# Design review: a minibinder for a site-specific integrase

The target is a site-specific integrase from Alphaproteobacteria, or possibly one domain of it.

Target sequence: MQLFDPSGARKYLTVSERTAFLKVAERAPRDVRTLAMTLAWSGCRLSEALALTADRVDLAGGVLVFESLKKRQGGIYRAVPVPPALLEALDLVHGVREAQARRDRGRSLRLWPVARMTGWRMVHRVMTEAGLSGPAASPKGLRHAFGVAAV

Starting binder: RRYEIDPDFFQAAVNFLEFEILQAGGESAELYALFDRLEAEAARFAGDPEAFFEAIENEFREFLAENGSSLLEKQFRRVFRRIRRIAERLERQ

Predicted structure:
């Protein structure tokens, strides 16, 4: 497991740094806040978070479901446990329960319907406001070393 | 069945504990050190859920013996039990 890149710089934030990031995220616009929380608590890739839909939020089961980008083919899924506070924020901001009650395509619409670069900038702004810099100050820096198995 | 307990599950479990315990116990150098250690150690157990849960429980038991309070222990047991139930449910699906 590699905690540092080939140049010797840290690849991931420490616990203290992630906590600082989340404190700044609390004051961010609603959709930035929920995206930041999702990345920080679930450890998913930015692309996986941006693909998340209301159908993938299991409020009763306490998990988020992600489609893995680990293989070239789609259809590989995993579930990860997340705090109830994240689930409540997702429902409050994105209307998860209401979307899930519908039997149309509304429940399959993305929670953050933005391009990857826009999502990256949403996270990076929070990092900058938290005083975080360097290679770890990116969406990838919110993941643990063992959660970065080959994709 | 298309779900499995994988390294991402264990990463999220540690983050979940981190979030809940720091909220309950406040921020301290000792808690930050514990969670930094758990993150560094968790990779050694990523393919073995039983070993992972045992290691996490042992680490917290040792930490609570030296640094804990009844509130912190109560919050750890609540969160740990919830995560274990989630893992058990996913294994049966």
């Amino acid at each position: 497991m590699q905690l540092f890149d080939p140049s010797g710089a840290r690849k991931y934030l420490t616990v203290s740094e992630r906590t600082a990031f989340l404190k700044v995220a609390e004051r961010a616009p609603r959709d930035v806040r929920t995206l930041a929380m999702t990345l920080a608590w679930s450890g998913c890739r930015l692309s996986e978070a941006l693909a998340l839909t209301a159908d993938r939020v299991d409020l009763a089961g306490g998990v988020l479901v992600f489609e893995s980008l680990k293989k070239r083919q789609g259809g590989i899924y995993r579930a990860v446990p997340v705090p109830p506070a994240l689930l409540e924020a997702l429902d409050l901001v994105h209307g998860v329960r209401e979307a899930q009650a519908r039997r149309d395509r509304g429940r399959s619409l993305r929670l953050w319907p933005v391009a990857r670069m826009t999502g990256w900038r949403m996270v990076h702004r929070v990092m900058t406001e938290a005083g975080l810099s360097g290679p770890a100050a990116s969406p990838k820096g919110l993941r643990h070393a063992f959660g970065v198995a080959a994709v | 069945r298309r779900y499995e307990i994988d390294p991402d599950f264990f990463q999220a479990a540690v983050n979940f504990l981190e979030f809940e315990i720091l909220q309950a116990g406040g921020e301290s150098a000792e808690l930050y050190a514990l969670f930094d250690r758990l993150e560094a150690e968790a990779a050694r157990f990523a393919g073995d859920p039983e070993a992972f849960f045992e290691a996490i429980e042992n680490e917290f038991r040792e930490f609570l013996a030296e640094n804990g309070s009844s509130l912190l222990e109560k919050q750890f047991r609540r969160v740990f039990r919830r995560i274990r139930r989630i893992a058990e449910r996913l294994e049966r699906q």

All structures and binding changes here are computer predictions, not measurements.

## Step 1: F10Y

The predicted effect of F10Y is negative, and the starting binder remains the working design. Phe10, in the binder's first helix, grazes target Phe146; the more polar tyrosine makes no lasting contact. A new hydrogen bond from binder Gln11 to target His144 apparently cannot compensate.

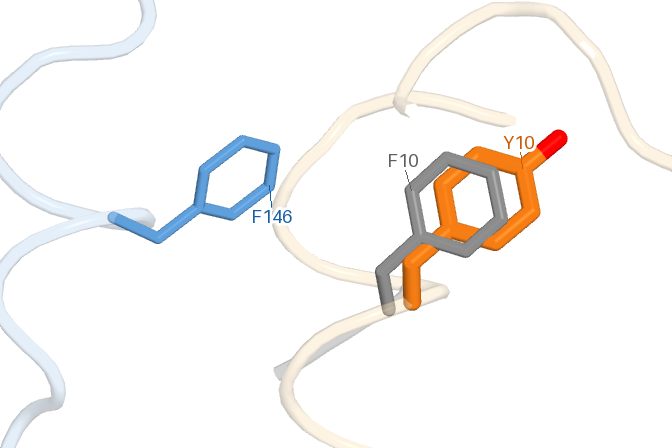
F10Y beside target Phe146, with the old side chain gray, the new one orange and target residues blue. Here and below, any dashes link polar atoms that lie close in one sampled model; the text counts only contacts that most of the models share.

## Step 2: F9Y, F10W and R82Q

This combination is far inferior by the score and is dropped. Beforehand, binder Phe9 rests on target Pro81, while Phe10 and Arg82 only skim the target. Afterwards, no reliable binding arrangement is predicted. A hydroxyl may suit the nonpolar proline poorly, but no single change can be blamed.

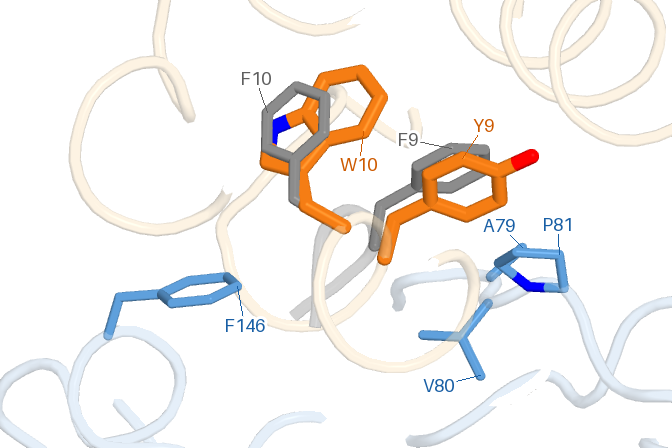
F9Y and F10W, overlaid on the earlier design's pose, with target Ala79, Val80, Pro81 and Phe146.

## Step 3: N58A

The predicted effect of N58A is neutral, so the working design keeps Asn58. Neither side chain at this third-helix position holds a contact with the target.

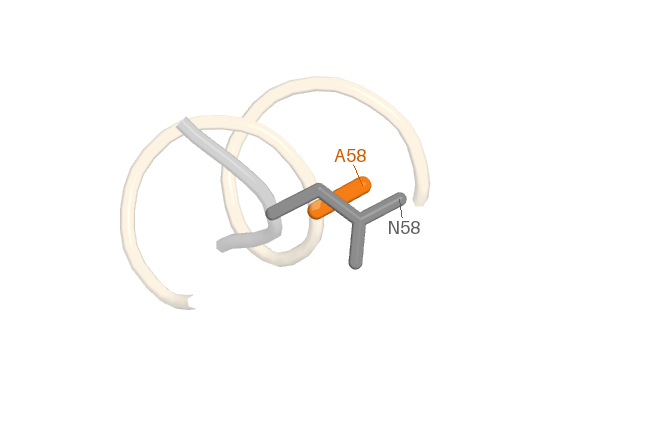
N58A, with no target residue near enough to draw.

## Step 4: Y32A

Y32A has a strongly negative predicted effect and is discarded. Tyr32, in the second helix, covers target Val15 and Ser16, which alanine cannot reach. Binder Phe35 also loses target Val15, and binder Ala12 loses target Ser42, suggesting that the ring supports packing beyond its own.

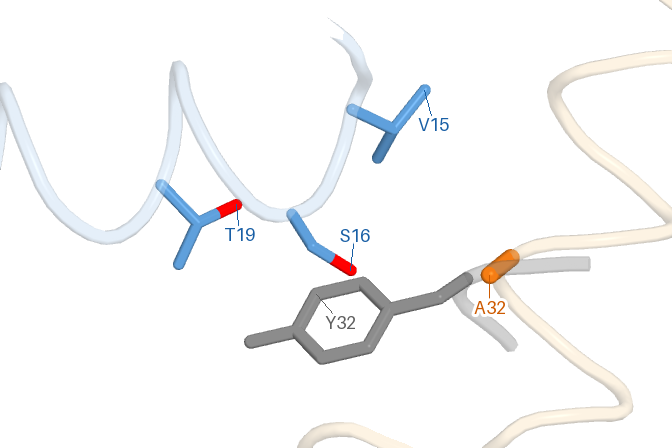
Y32A with target Val15, Ser16 and Thr19.

## Step 5: A13F

By the score, A13F is far inferior and is not kept. Ala13, in the first helix, lies just within reach of target Pro81. With phenylalanine, the complex cannot be modelled with confidence, probably because the ring has no room.

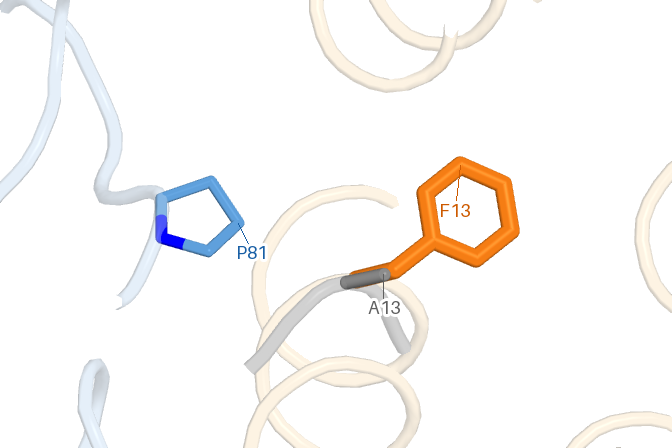
A13F beside target Pro81.

## Step 6: D6S, F10W, F35L and I86V

Together these changes have a negative predicted effect and are left behind. Binder positions 6 and 10 remain marginal, and Leu35 still meets target Val15. In the fourth helix, Ile86 lies against target Gly62 and Val63, whereas the shorter valine retains only Val63. Binder Arg89 stops packing against target Gly61, although binder Arg82 gains target Pro84. Thinner packing could explain the result, but the changes are not separated.

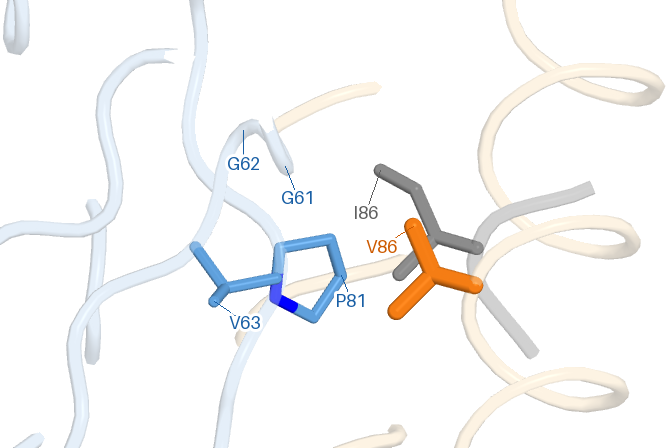
I86V with target Gly61, Gly62, Val63 and Pro81.

## Step 7: R2H

R2H is inferior by the score, so Arg2 stays. In the binder's opening strand, arginine brushes target Gly75 through Tyr77; histidine forms a backbone hydrogen bond with Tyr77. Binder Gln11 gains a hydrogen bond to target His144, while binder Phe35 loses target Val15. These mixed contacts do not clearly explain the decline.

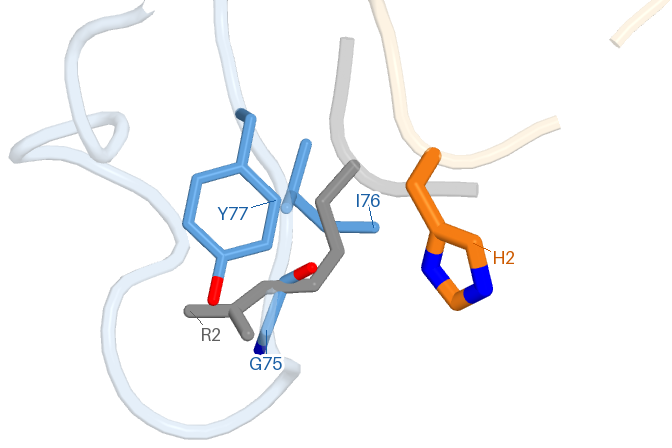
R2H with target Gly75, Ile76 and Tyr77.

## Step 8: N15S

For N15S the predicted effect is negative, and the change is rejected. Asn15, in the first helix, hydrogen-bonds to the backbone of target Ala40 and Trp41 and to His144, and nestles against the latter two. Serine preserves only the His144 bond, probably being too short to span the site. Binder Ala42 also loses target Phe146, though binder Arg82 gains contacts with target Val82 and Pro84.

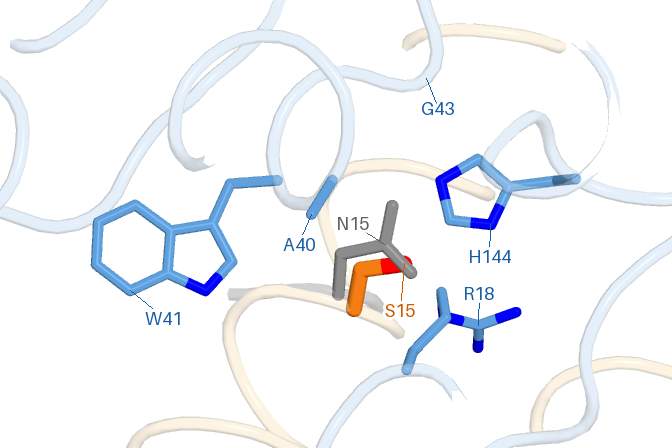
N15S with target Arg18, Ala40, Trp41, Gly43 and His144.

## Step 9: R2K, D6N, F16V and E59R

This variant is superior by the score and becomes the working design. Lys2 forms a backbone hydrogen bond with target Tyr77, but so does His2 in step 7, so that bond alone is an unlikely explanation. Binder Asn6 remains marginal and Arg59 makes no stable contact.

Binder Phe16 covers target Pro81 through Pro84; the smaller valine gives up Pro84. Binder Arg82 now reaches that proline and hydrogen-bonds to the backbone of target Val82, while binder Glu27 meets target Thr19. The gain belongs to the group.

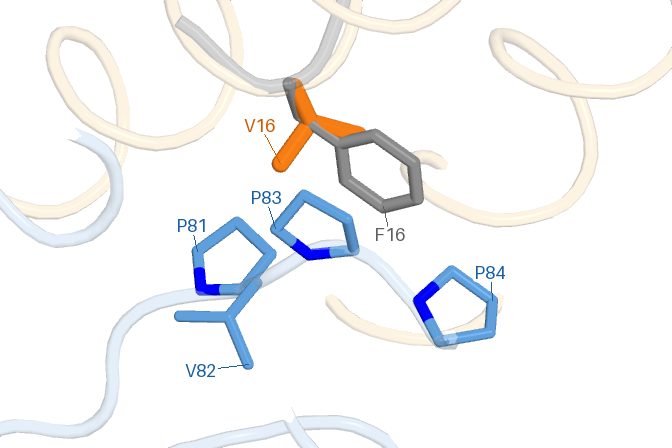
F16V with target Pro81, Val82, Pro83 and Pro84.

## Step 10: N15L, E27Q, A40Y and L90K

The predicted effect is strongly negative, and none of these changes is retained. Leu15 still fits against target Trp41 and His144 but loses asparagine's hydrogen bonds. Neutral Gln27, in a binder loop, gives up the salt bridge to target Lys23. Binder Tyr40 reaches target Met1, and Lys90 brings a charge beside nonpolar target Ala79. Other contacts shift both ways. The lost polar pairings are plausible causes, though none is isolated.

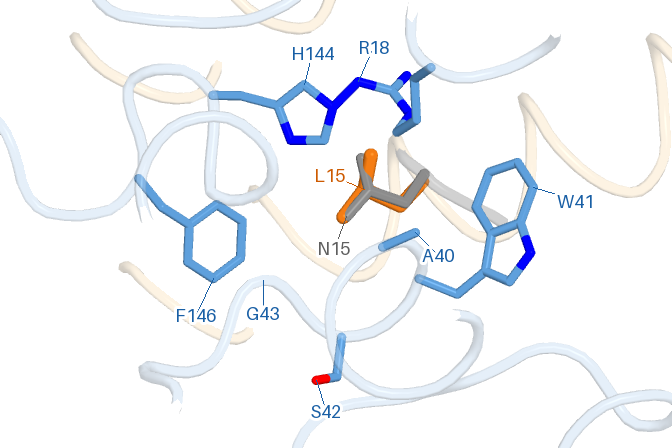
N15L with nearby target residues, including Ala40, Trp41 and His144.

## Step 11: Y3I, P7E and A12G

These changes have a positive predicted effect and enter the working design. Binder Tyr3 contacts target Val65, Tyr77 and Ala79; isoleucine, a branched residue well suited to strands, sits against Arg78 and Ala79. Binder Glu7 only skims target Phe146 and Ala150. Gly12 loosens alanine's contact with target Val80 and Pro81.

Binder Asp36 gains packing and a hydrogen bond to the backbone at target Val15, while binder Glu27 and Arg82 each lose a contact. The helices may settle differently, but the source of the gain is unresolved.

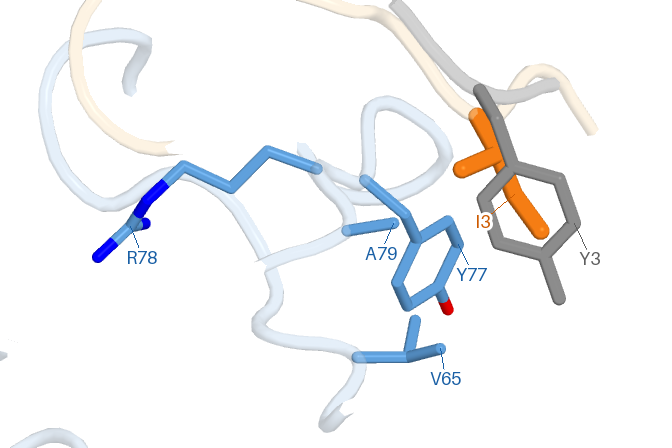
Y3I with target Val65, Tyr77, Arg78 and Ala79.

## Step 12: E20F

E20F is superior by the score and is carried forward. Glu20, in the first helix, hardly reaches target Pro84, whereas phenylalanine lies against it. An aromatic face is a good partner for a proline ring, which likely outweighs binder Arg82 losing Pro84 and binder Ile86 loosening from target Gly62.

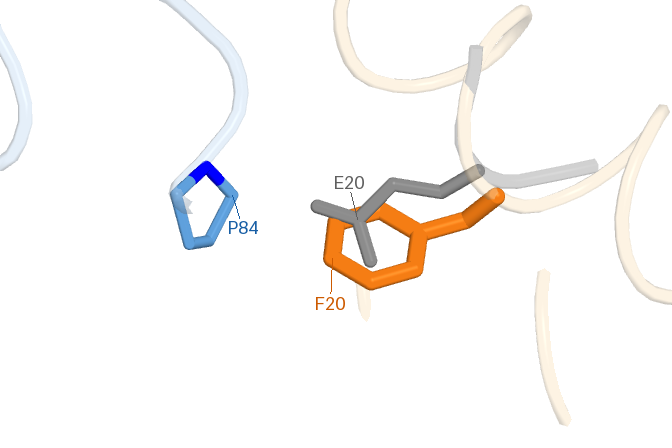
E20F beside target Pro84.

## Step 13: I86W

The predicted effect of I86W is sharply negative, so Ile86 stays. Isoleucine now makes only glancing contact with target Gly61, Gly62 and Val63. Tryptophan leaves the binder without a dependable predicted placement, suggesting that light contact does not mean spare room.

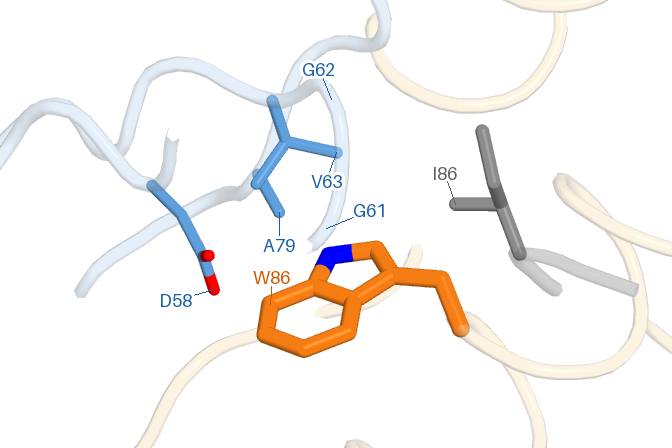
I86W with target Asp58, Gly61, Gly62, Val63 and Ala79.

## Step 14: D8F, E18D and L90F

This set proves far inferior by the score and is dropped. In the first helix, Phe8 still touches target Arg78 but cannot replace aspartate's salt bridge. Asp18, shorter than glutamate, loses both target Val15 and the salt bridge to target Arg18. Binder Phe90 adds target Val63, and binder Arg89 pairs with target Asp58, but binder Glu4 loses its backbone bond to target Ala79. The broken polar contacts probably matter, though their shares are unknown.

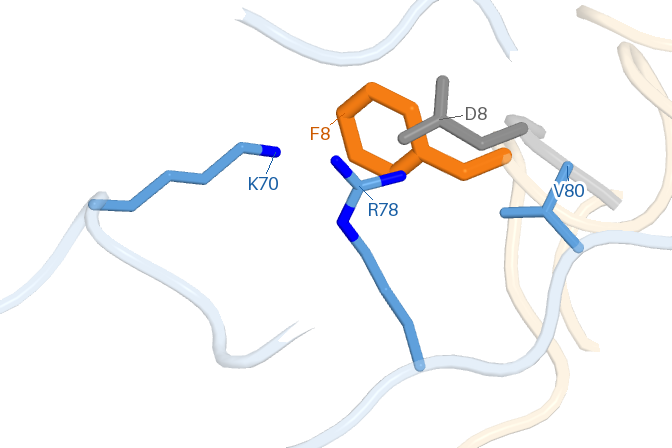
D8F with target Lys70, Arg78 and Val80.

## Step 15: E4L, F19Y and A43R

The predicted effect is neutral, leaving the working design unchanged. Binder Leu4 preserves the backbone bonds to target Tyr77 and Ala79, which need no particular side chain. Binder Tyr19 adds target Pro84 to phenylalanine's contacts with Trp41, Pro83 and Ala85. Binder Arg43 meets target Phe146 as alanine does, and binder Arg89 pairs with target Asp58, with no net benefit.

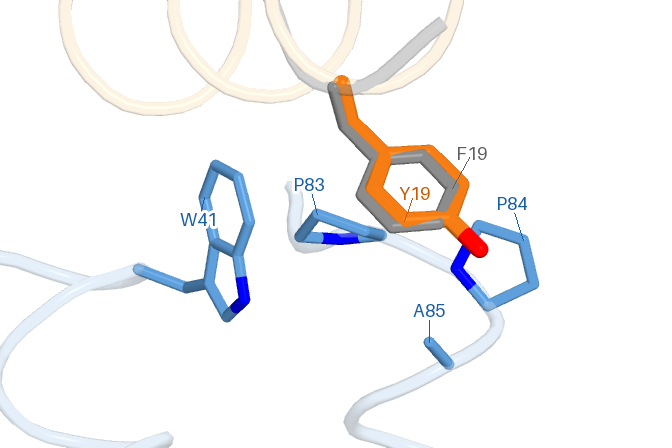
F19Y with target Trp41, Pro83, Pro84 and Ala85.

## The resulting design

The best design comes from step 12 and carries R2K, Y3I, D6N, P7E, A12G, F16V, E20F and E59R. It is far superior to the start by the score, with a confidently predicted interface.

Final binder: RKIEINEDFFQGAVNVLEFFILQAGGESAELYALFDRLEAEAARFAGDPEAFFEAIENRFREFLAENGSSLLEKQFRRVFRRIRRIAERLERQ

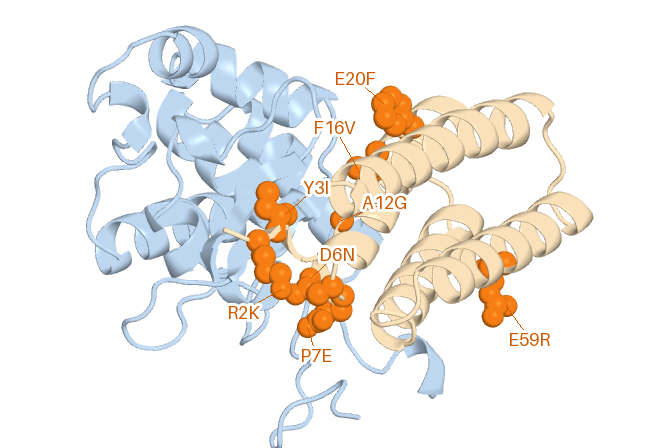
The final complex, with the target pale blue, the binder pale orange and side chains differing from the start as orange spheres.

## What the predictions favor

The predictions favor nonpolar cover along target Pro81 through Ala85, supplied by binder Phe9, Val16, Phe19 and Phe20. The aromatic at position 20 is the only gain traced to a single change. Binder Tyr32, alongside Phe35, covers target Val15, and binder positions 2 to 4 pair with the target strand around Tyr77 and Ala79.

Among polar contacts, the models favor binder Asn15 for its reach to both the target Trp41 backbone and His144. Binder Asp8, Glu18 and Glu27 appear worth keeping opposite target Arg78, Arg18 and Lys23, although they are tested only in combinations.

The predictions argue against large rings at binder positions 13 and 86, tyrosine at 10, histidine at 2, and shortening Asn15 or Tyr32.